# Antibody variants against a DUF4325 domain-containing protein

The target is a DUF4325 domain-containing protein from Gammaproteobacteria.

Target sequence: MINFEKLGGRVYVGRPDGVLARKYFKIDEYEQEKNFPVEIFFPDNARTLTSSFFLGMFGNSVRTAGSKEGFLTRFKFTANSQIMAEVDAGISEALSARK

Starting antibody Fv (heavy chain H: and light chain L:, each numbered sequentially): VH: QVQLVQSGAEVKKPGASVKVSCKGSGYTDGLAYIHWVRQAPGQRLEWIGEINTEDGETKYNQKFKGRVTLTVDISASTAYMELSSLRSEDTAVYYCARAPNIRSFRGVFIIWGQGTLVTVSS VL: DVVMTQSPLSLPVTPGEPASISCRSSQSLVDSYGNIQLNWYLQKPGQSPQLLIYGASDRYSGVPDRFSGSGSGTDFTLKISRVEAEDVGVYYCMQGLQAPHTFGQGTKVEIK

Structure prediction before any mutation:
Amino acid sequence: MINFEKLGGRVYVGRPDGVLARKYFKIDEYEQEKNFPVEIFFPDNARTLTSSFFLGMFGNSVRTAGSKEGFLTRFKFTANSQIMAEVDAGISEALSARK
Amino acid sequence: QVQLVQSGAEVKKPGASVKVSCKGSGYTDGLAYIHWVRQAPGQRLEWIGEINTEDGETKYNQKFKGRVTLTVDISASTAYMELSSLRSEDTAVYYCARAPNIRSFRGVFIIWGQGTLVTVSS
Amino acid sequence: DVVMTQSPLSLPVTPGEPASISCRSSQSLVDSYGNIQLNWYLQKPGQSPQLLIYGASDRYSGVPDRFSGSGSGTDFTLKISRVEAEDVGVYYCMQGLQAPHTFGQGTKVEIK
């Protein structure tokens, strides 16, 4: 459904870059239509997914879901173990921020 | 908040070189791609080149062939543009800009530095 | 090199009225992934350029919805549905398809 191969590259950094990716993949439309789960695929050679990029792309979705479990019910990630760890870290950072 | 802060204005004579710095402020991760763009008085924006700050790979506008060198100091989060053999027509404001390290967005200049005026006069 | 041609080069407008800016490229800007590599920037007086539109039609975060982009292939349009005083400046289209990346001549929008 959403495949990071379409973006190119192996390194996903920066909050503004995450915001662009969110718009590019039209994640707001999935949210509005409740079209879950959204499958998210990273290329096997992906190296970096920083918290800043994650927050730009998914931070609103994590906050809307209200929990890690709620978010992961809506967004299903397929990635190598390093990227999965960085997803987990980004979720935790989004949930620890106070509004 | 990610910002790009450039070095101050320069006045140079023809034949000299200038080196403009572009420091990332507020970055906790890499600079991605840094592009350099200039604007001569009353002229359009002109792309000079780009550097991939992850591996140092560069591409240059052939108009500047042999006169421009782009470098990065990753530990200082600073990119540099050096332009040599300056001519009066090189008088311009020089901008650095950040684009994602994502091929589909590499022409998308999200964050721009404040610009550096380089004046070349005899 | 890909040549980018804008029209008009000068666009005086009355506040509250629409504005339309054309940009043409000398070749298709569709990349091998099907993405349109056409971006729009606004340079307000005394400021650095700022991103408005990318991918021909996608508004960057924080850009008002009175700005819209359209087009594909070689013909592109930026529209401002109701011009405001803060919209004055020079608008540039830019192709990101191939190096050297190239800009249009710019369209100066000013209030009249």
């Amino acid at each position: 459904m959403i495949n990071f191969e379409k973006l190119g590259g192996r390194v996903y950094v920066g909050r503004p870059d995450g915001v662009l990716a969110r718009k590019y993949f039209k994640i707001d439309e999935y949210e509005q239509e409740k079209n879950f789960p959204v499958e998210i695929f990273f290329p096997d050679n992906a190296r970096t997914l920083t918290s800043s990029f994650f927050l730009g792309m998914f931070g609103n979705s994590v906050r809307t879901a209200g929990s890690k479990e709620g978010f992961l019910t809506r967004f299903k990630f397929t990635a190598n173990s390093q990227i999965m760890a960085e997803v987990d870290a980004g979720i935790s950072e989004a949930l620890s921020a106070r509004k | 908040q990610v910002q790009l802060v450039q070095s101050g204005a320069e006045v140079k004579k023809p034949g000299a070189s200038v080196k403009v710095s572009c420091k990332g402020s507020g970055y906790t991760d890499g600079l991605a791609y840094i592009h350099w763009v200039r604007q001569a008085p009353g002229q359009r924006l002109e792309w000079i080149g780009e550097i991939n700050t992850e591996d140092g790979e560069t591409k240059y506008n052939q108009k500047f062939k042999g006169r421009v060198t782009l470098t990065v100091d990753i530990s200082a989060s600073t990119a540099y543009m050096e332009l040599s053999s300056l001519r009066s027509e090189d008088t311009a404001v020089y901008y650095c800009a950040r684009a994602p390290n994502i091929r589909s967005f590499r022409g998308v200049f999200i964050i721009w530095g404040q610009g550096t005026l380089v004046t070349v006069s005899s | 090199d890909v040549v980018m041609t804008q029209s008009p080069l000068s666009l005086p407008v009355t506040p509250g009225e629409p504005a339309s800016i054309s940009c043409r490229s000398s070749q298709s800007l569709v990349d091998s992934y099907g993405n349109i590599q056409l971006n729009w920037y606004l340079q307000k007086p005394g400021q650095s350029p700022q991103l408005l539109i990318y991918g021909a039609s996608d508004r960057y975060s924080g850009v008002p919805d009175r700005f819209s982009g359209s087009g594909s292939g070689t013909d592109f349009t930026l529209k401002i549905s109701r011009v405001e005083a803060e919209d004055v400046g020079v608008y540039y289209c830019m192709q990101g398809l191939q190096a050297p990346h190239t800009f249009g001549q710019g369209t100066k929008v000013e209030i009249k």

All structures and binding effects described here are computed predictions, and none has been measured.

## 1. Candidate H:R98E

H:Arg98, in CDR-H3, forms a salt bridge with target Asp17, and H:R98E reverses its charge. After this edit, the binder is predicted to show a large loss in affinity relative to the starting design. No reliable binding pose emerges, so the new contacts are unknown. The likely cause is that attraction to Asp17 gives way to repulsion between carboxylates.

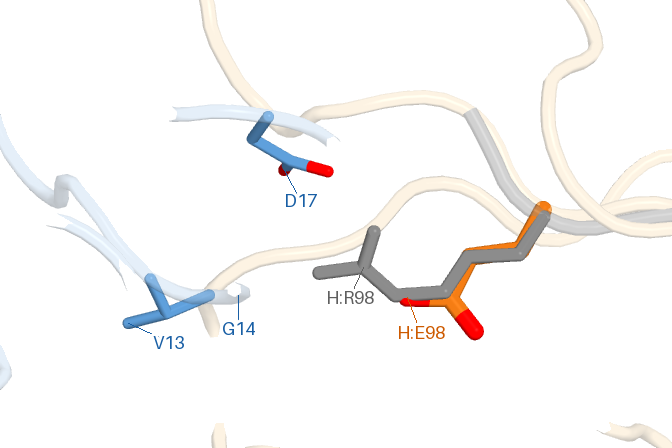
H:R98E is laid onto the earlier pose near target Val13, Gly14 and Asp17, with the old side chain gray, the new one orange and target residues blue. Here and below, any dashes link polar atoms that lie close in one sampled model; the text counts only contacts that most of the models share.

## 2. Candidate L:Y54D/L:S61V

The framework residue L:Tyr54 rests against target Leu20 and Lys23 and hydrogen-bonds to the Leu20 backbone, while L:Ser61, in CDR-L2, grazes target Val19. On the modelled evidence, L:Y54D/L:S61V is a large loss for binding. The antibody cannot be placed with confidence. Exchanging an aromatic ring for a short, charged group beside a leucine is the more plausible cause, although the edits are not separated.

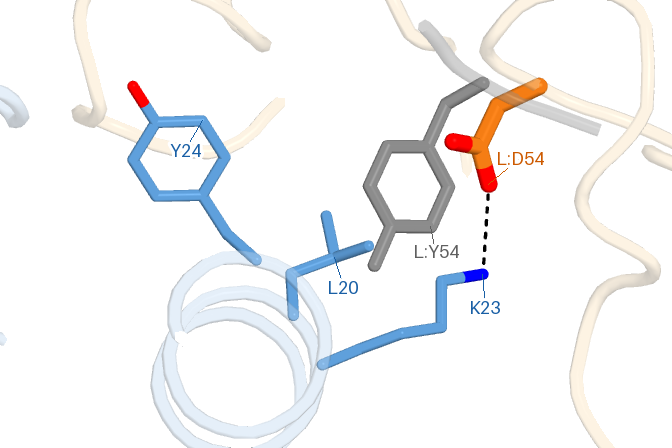
L:Y54D is shown with target Leu20, Lys23 and Tyr24.

## 3. Candidate L:Y60A

L:Y60A removes a CDR-L2 ring that lies against target Leu20. Assessed computationally, this binder performs much like the starting design. L:Ala60 makes no lasting contact. H:Phe105 also loses touch with target Ala21, H:Val108 leaves target Leu20, and L:Tyr54 loses its hydrogen bond. The ring appears dispensable, perhaps because other residues still cover Leu20.

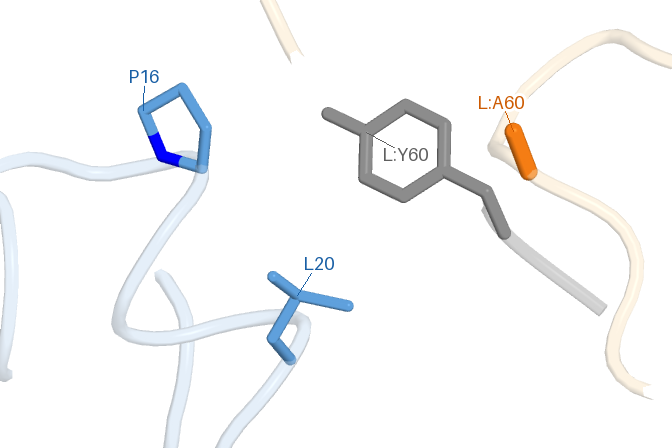
L:Y60A is shown with target Pro16 and Leu20.

## 4. Candidate L:N35W/L:D58Y

L:Asn35, in CDR-L1, touches and hydrogen-bonds to target Tyr24, and L:Asp58, in CDR-L2, lies against target Lys23. With L:N35W/L:D58Y, the predicted hold on the target is essentially unchanged. L:Trp35 meets Tyr24 without the hydrogen bond, and L:Tyr58 only brushes Lys23. H:Glu54 loses its salt bridge to target Arg47, and H:Ser104 loses some contact with target Leu7. Aromatic bulk here seems to offer no net advantage.

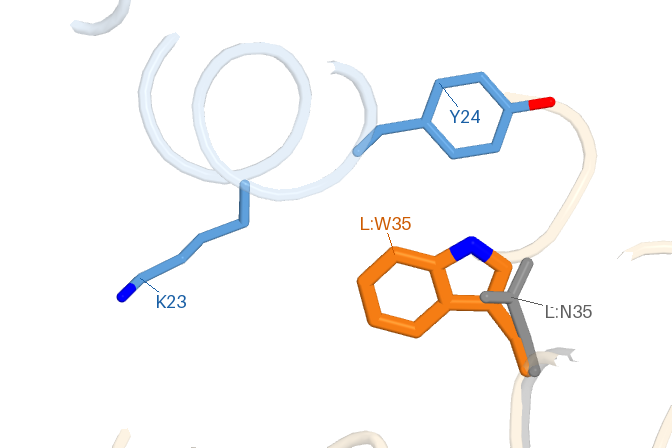
L:N35W is shown with target Lys23 and Tyr24, with the old binder laid onto the new pose.

## 5. Candidate H:D29I/L:N35W

Here L:N35W, facing target Tyr24, is paired with H:D29I in CDR-H1. H:Asp29 contacts target Val13 and Thr50 and hydrogen-bonds to Thr50 and the Gly14 backbone. In the model, binding moves neither up nor down appreciably, and the starting design remains the best design so far. L:Trp35 again lies on Tyr24, whereas H:Ile29 has no stable partner. The aspartate's contacts therefore look expendable, unless the tryptophan offsets their loss.

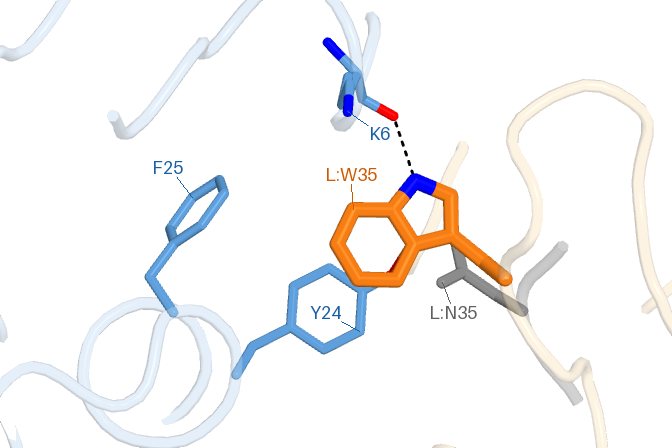
L:N35W is shown with target Lys6, Tyr24 and Phe25.

## 6. Candidate H:S104P

H:Ser104, in CDR-H3, touches target Leu7 and hydrogen-bonds to the backbone of target Lys6 and Leu7. After H:S104P, the binder is expected to gain affinity over the starting design, and the edit is carried forward.

H:Pro104 gives up those hydrogen bonds and sets its ring against target Leu7 and Tyr24. H:Arg103 gains a hydrogen bond to the target Glu5 backbone, while H:Ile102 leaves target Tyr12 and Phe53 and H:Phe105 leaves Leu7. Nonpolar packing by proline, together with its stiffening of the loop, may outweigh these losses.

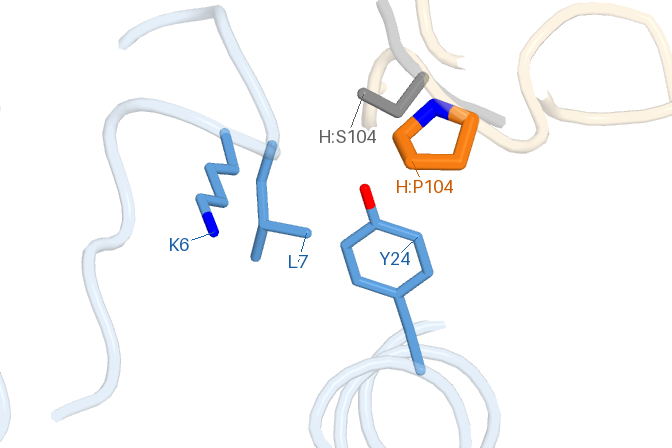
H:S104P is shown with target Lys6, Leu7 and Tyr24.

## 7. Candidate H:F105I

H:Phe105, in CDR-H3, spans target Leu20 and Tyr24. Judged by the prediction, H:F105I is a large loss for binding relative to the best design so far. H:Ile105 reaches only Leu20, and the bond from H:Arg103 to target Glu5 disappears. New hydrogen bonds from H:Thr28 to target Ser52 and from the L:Arg59 backbone to target Lys23 do not compensate. Hydrophobicity alone seems insufficient, probably because reaching Tyr24 takes a longer, flatter side chain.

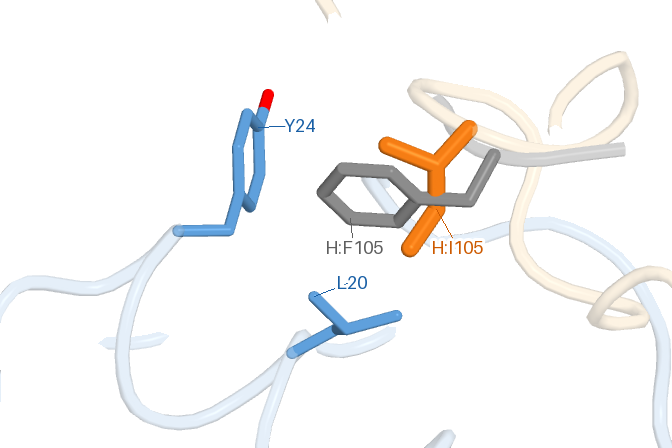
H:F105I is shown with target Leu20 and Tyr24.

## 8. Candidate H:D29H

In the best design so far, H:Asp29 hydrogen-bonds to target Ser52. Assessed with H:D29H, the binder is predicted to underperform that design. H:His29 finds no steady contact, and H:Glu54 parts from target Val11. Isoleucine was tolerated without contacts, albeit in another background, so the missing hydrogen bond does not fully explain this result.

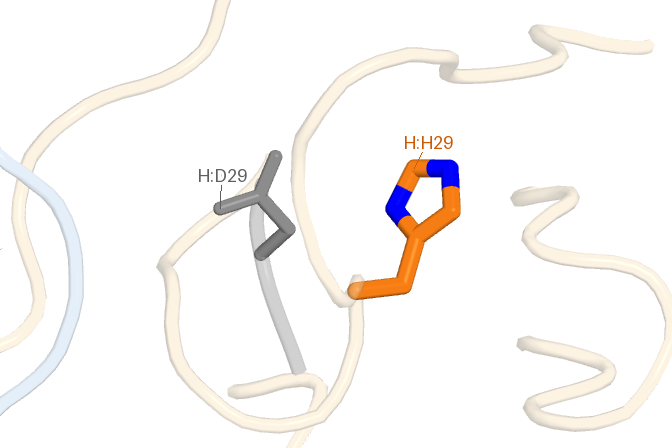
H:D29H is shown with the old binder laid onto the new pose and no target residue close enough to draw.

## 9. Candidate H:N101S/H:I102L

Within CDR-H3, H:Asn101 skims target Leu7, Val11 and Asp17, and H:Ile102 rests on Leu7. With H:N101S/H:I102L, the predicted hold tightens, and both edits join H:S104P in the best design so far.

H:Ser101 remains peripheral, but H:Leu102 now contacts target Leu7, Asp17 and Phe53. The L:Arg59 backbone also gains a hydrogen bond to target Lys23. Leucine branches farther from the backbone than isoleucine and may fit this largely nonpolar site better, though a contribution from serine cannot be excluded.

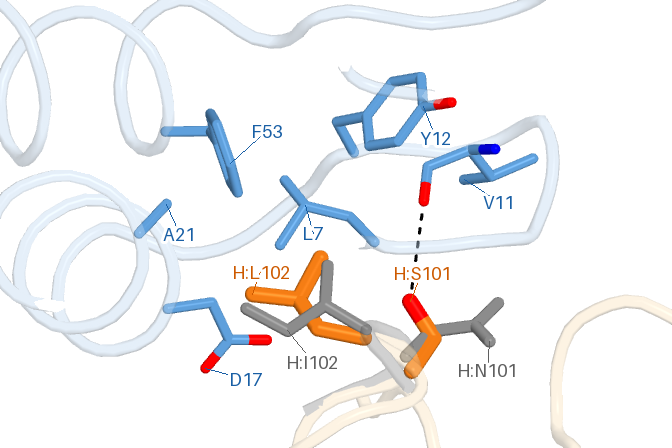
H:N101S/H:I102L is shown with target Leu7, Val11, Tyr12, Asp17, Ala21 and Phe53.

## 10. Candidate H:P104Y/H:I110W

H:P104Y/H:I110W enlarges two CDR-H3 residues: H:Pro104, against target Leu7 and Tyr24, and H:Ile110, against target Leu20. Computed binding moves sharply downward from the best design so far.

H:Tyr104 keeps the proline's partners and adds a backbone hydrogen bond with Leu7, while H:Trp110 meets target Pro16 instead of Leu20. Neighbouring contacts rearrange, with H:Phe105 trading Tyr24 for Leu7 and H:Leu102 trading target Asp17 for Tyr12. Added bulk or lost rigidity may be unseating the loop.

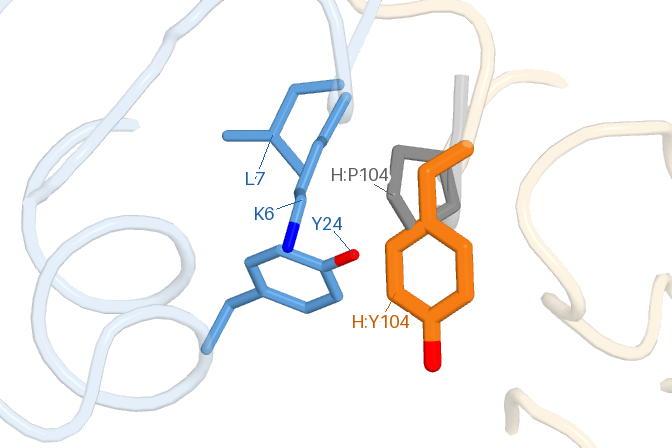
H:P104Y is shown with target Lys6, Leu7 and Tyr24.

## 11. Candidate H:D29R/H:L102H

H:Asp29 now hydrogen-bonds to target Thr50 and the Gly14 backbone, and H:Leu102 sits among target Leu7, Asp17 and Phe53. After H:D29R/H:L102H, the binder is predicted to lose affinity relative to the best design so far.

The pose shifts, and H:Arg29 only grazes target Val13 and Thr48. H:His102 contacts target Leu7 and Tyr12 and hydrogen-bonds to the Gly8 backbone, but leaves Asp17 and Phe53. A polar ring may suit this site less well than leucine, although either edit could be responsible.

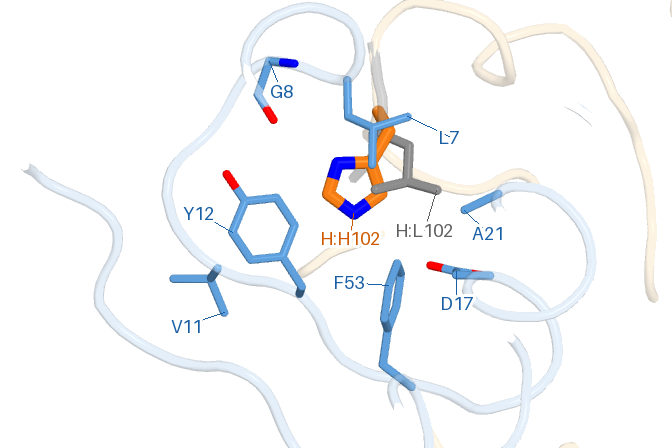
H:L102H is shown with target Leu7, Gly8, Val11, Tyr12, Asp17, Ala21 and Phe53.

## 12. Candidate H:P100R/H:L102V

H:Pro100, in CDR-H3, lies against target Asp17, which H:Leu102 also touches along with target Leu7 and Phe53. As modelled, H:P100R/H:L102V is a large loss for binding. No dependable pose is available to explain it. Arginine may crowd the interface or release a constraint on the loop, and valine may be too short to reach Phe53.

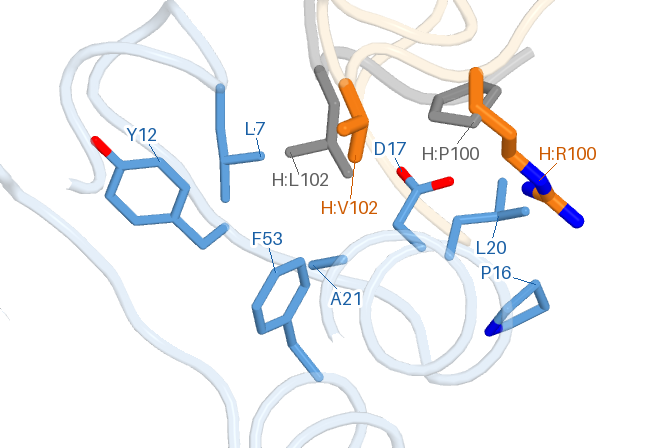
H:P100R/H:L102V is shown with target Leu7, Tyr12, Pro16, Asp17, Leu20, Ala21 and Phe53.

## 13. Candidate H:F105T/L:Y54H

H:Phe105 and L:Tyr54 both cover target Leu20, and the phenylalanine also meets target Tyr24. Assessed with H:F105T/L:Y54H, the binder falls far below the best design so far in predicted affinity.

H:Thr105 retains only Leu20, while L:His54 contacts target Leu20 and Lys23. H:Leu102 exchanges target Asp17 for Phe4 and Tyr12. The resemblance to H:F105I suggests that losing the phenyl ring is costly, but the histidine's share is unknown.

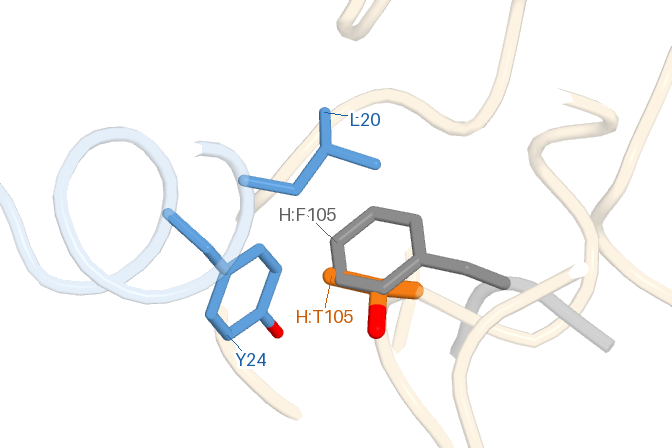
H:F105T is shown with target Leu20 and Tyr24.

## 14. Candidate H:I110V/L:D58E

H:Ile110 contacts target Leu20, and L:Asp58 contacts target Lys23. With H:I110V/L:D58E, the modelled hold is about the same, and neither edit is kept. The shorter H:Val110 scarcely reaches Leu20, whereas the longer L:Glu58 adds a salt bridge to Lys23. These effects may cancel, or each may be small.

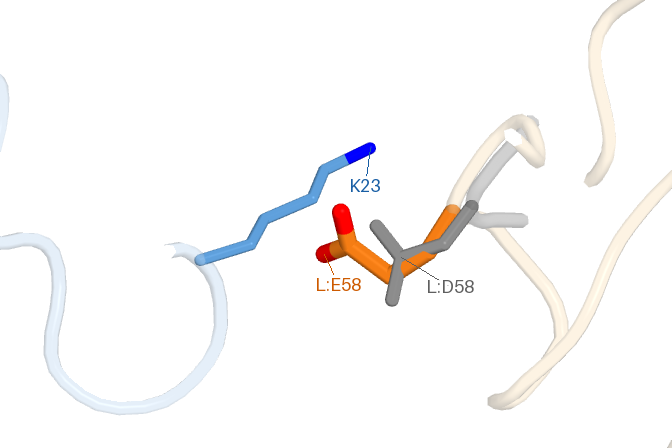
L:D58E is shown with target Lys23.

## 15. Candidate L:N35D/L:A99L

In the best design so far, L:Asn35 only brushes target Tyr24, and L:Ala99, in CDR-L3, has no persistent target contact. Predicted binding moves upward after L:N35D/L:A99L, and both edits are carried forward.

L:Asp35 lies against Tyr24 and hydrogen-bonds to it, while L:Leu99 still lacks a stable partner. H:Arg103 gains contacts with target Lys6 and Leu7, H:Leu31 replaces H:Glu54 against target Val11, and H:Asp29 releases target Thr50. A carboxylate is a good acceptor for a tyrosine hydroxyl, which may explain the gain, although the leucine could act indirectly.

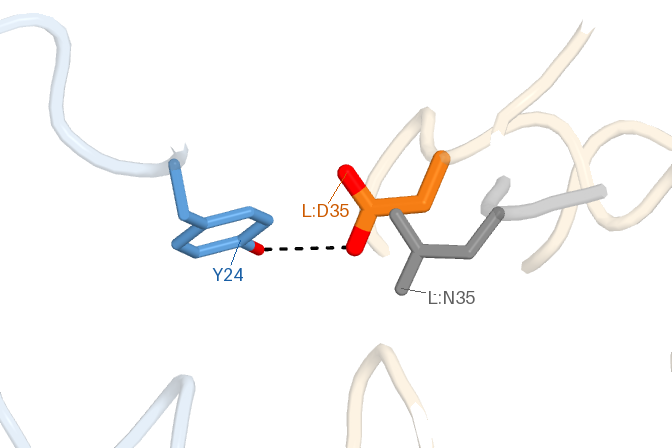
L:N35D is shown with target Tyr24.

## 16. Candidate L:R59D

L:Arg59, in CDR-L2, hydrogen-bonds to target Lys23 through its own backbone. After L:R59D, predicted affinity is on a par with the best design so far, and the edit is not kept. L:Asp59 makes the same bond, so charge reversal is probably tolerated because the contact does not involve the side chain.

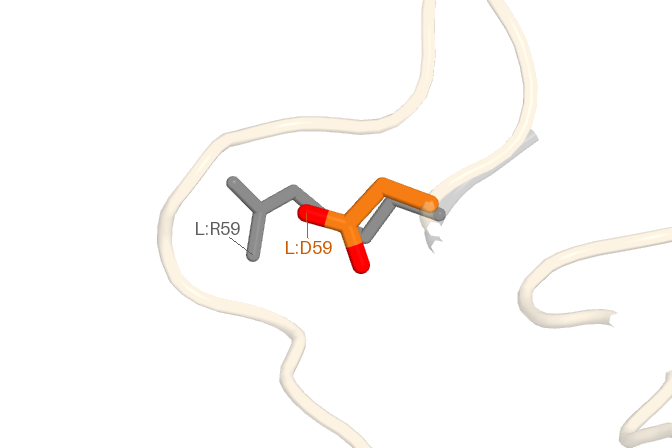
L:R59D is shown with no target residue close enough to draw.

## The resulting design and what the predictions favor

The best design overall carries H:N101S/H:I102L/H:S104P/L:N35D/L:A99L. Its interface is modelled with confidence, and it is predicted to bind far better than the starting design.

Final sequence: VH: QVQLVQSGAEVKKPGASVKVSCKGSGYTDGLAYIHWVRQAPGQRLEWIGEINTEDGETKYNQKFKGRVTLTVDISASTAYMELSSLRSEDTAVYYCARAPSLRPFRGVFIIWGQGTLVTVSS VL: DVVMTQSPLSLPVTPGEPASISCRSSQSLVDSYGDIQLNWYLQKPGQSPQLLIYGASDRYSGVPDRFSGSGSGTDFTLKISRVEAEDVGVYYCMQGLQLPHTFGQGTKVEIK

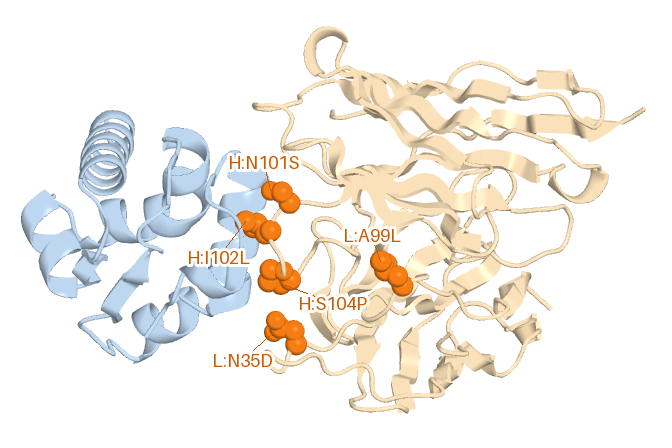
The final complex is shown with the target pale blue, the binder pale orange and side chains that differ from the start as orange spheres.

The predictions favor a CDR-H3 shaped to the nonpolar surface of target Leu7, Leu20, Tyr24 and Phe53. Single edits support a compact, rigid proline at H:104 and an aromatic phenylalanine at H:105. Paired edits point to leucine at H:102, reaching Phe53, and aspartate at L:35, accepting a hydrogen bond from Tyr24, though these share credit with H:Ser101 and L:Leu99 respectively.

The predictions also favor retaining the positive H:Arg98 and, less certainly, H:Pro100 and the aromatic L:Tyr54. The evidence for H:Arg98 and L:Tyr54 comes from earlier backgrounds, as neither is among the final design's main contacts. The CDR-L2 side chains at L:58, L:59 and L:60 appear permissive.

The changes to avoid are an acid at H:98, near target Asp17, smaller nonaromatic residues at H:105, and histidine at H:29. Paired edits also caution against histidine or valine at H:102, aspartate at L:54, and large aromatics at H:104 and H:110 together. Overall, the fit of side chains around target Leu7 and Tyr24 appears to matter more to predicted affinity than preserving every hydrogen bond.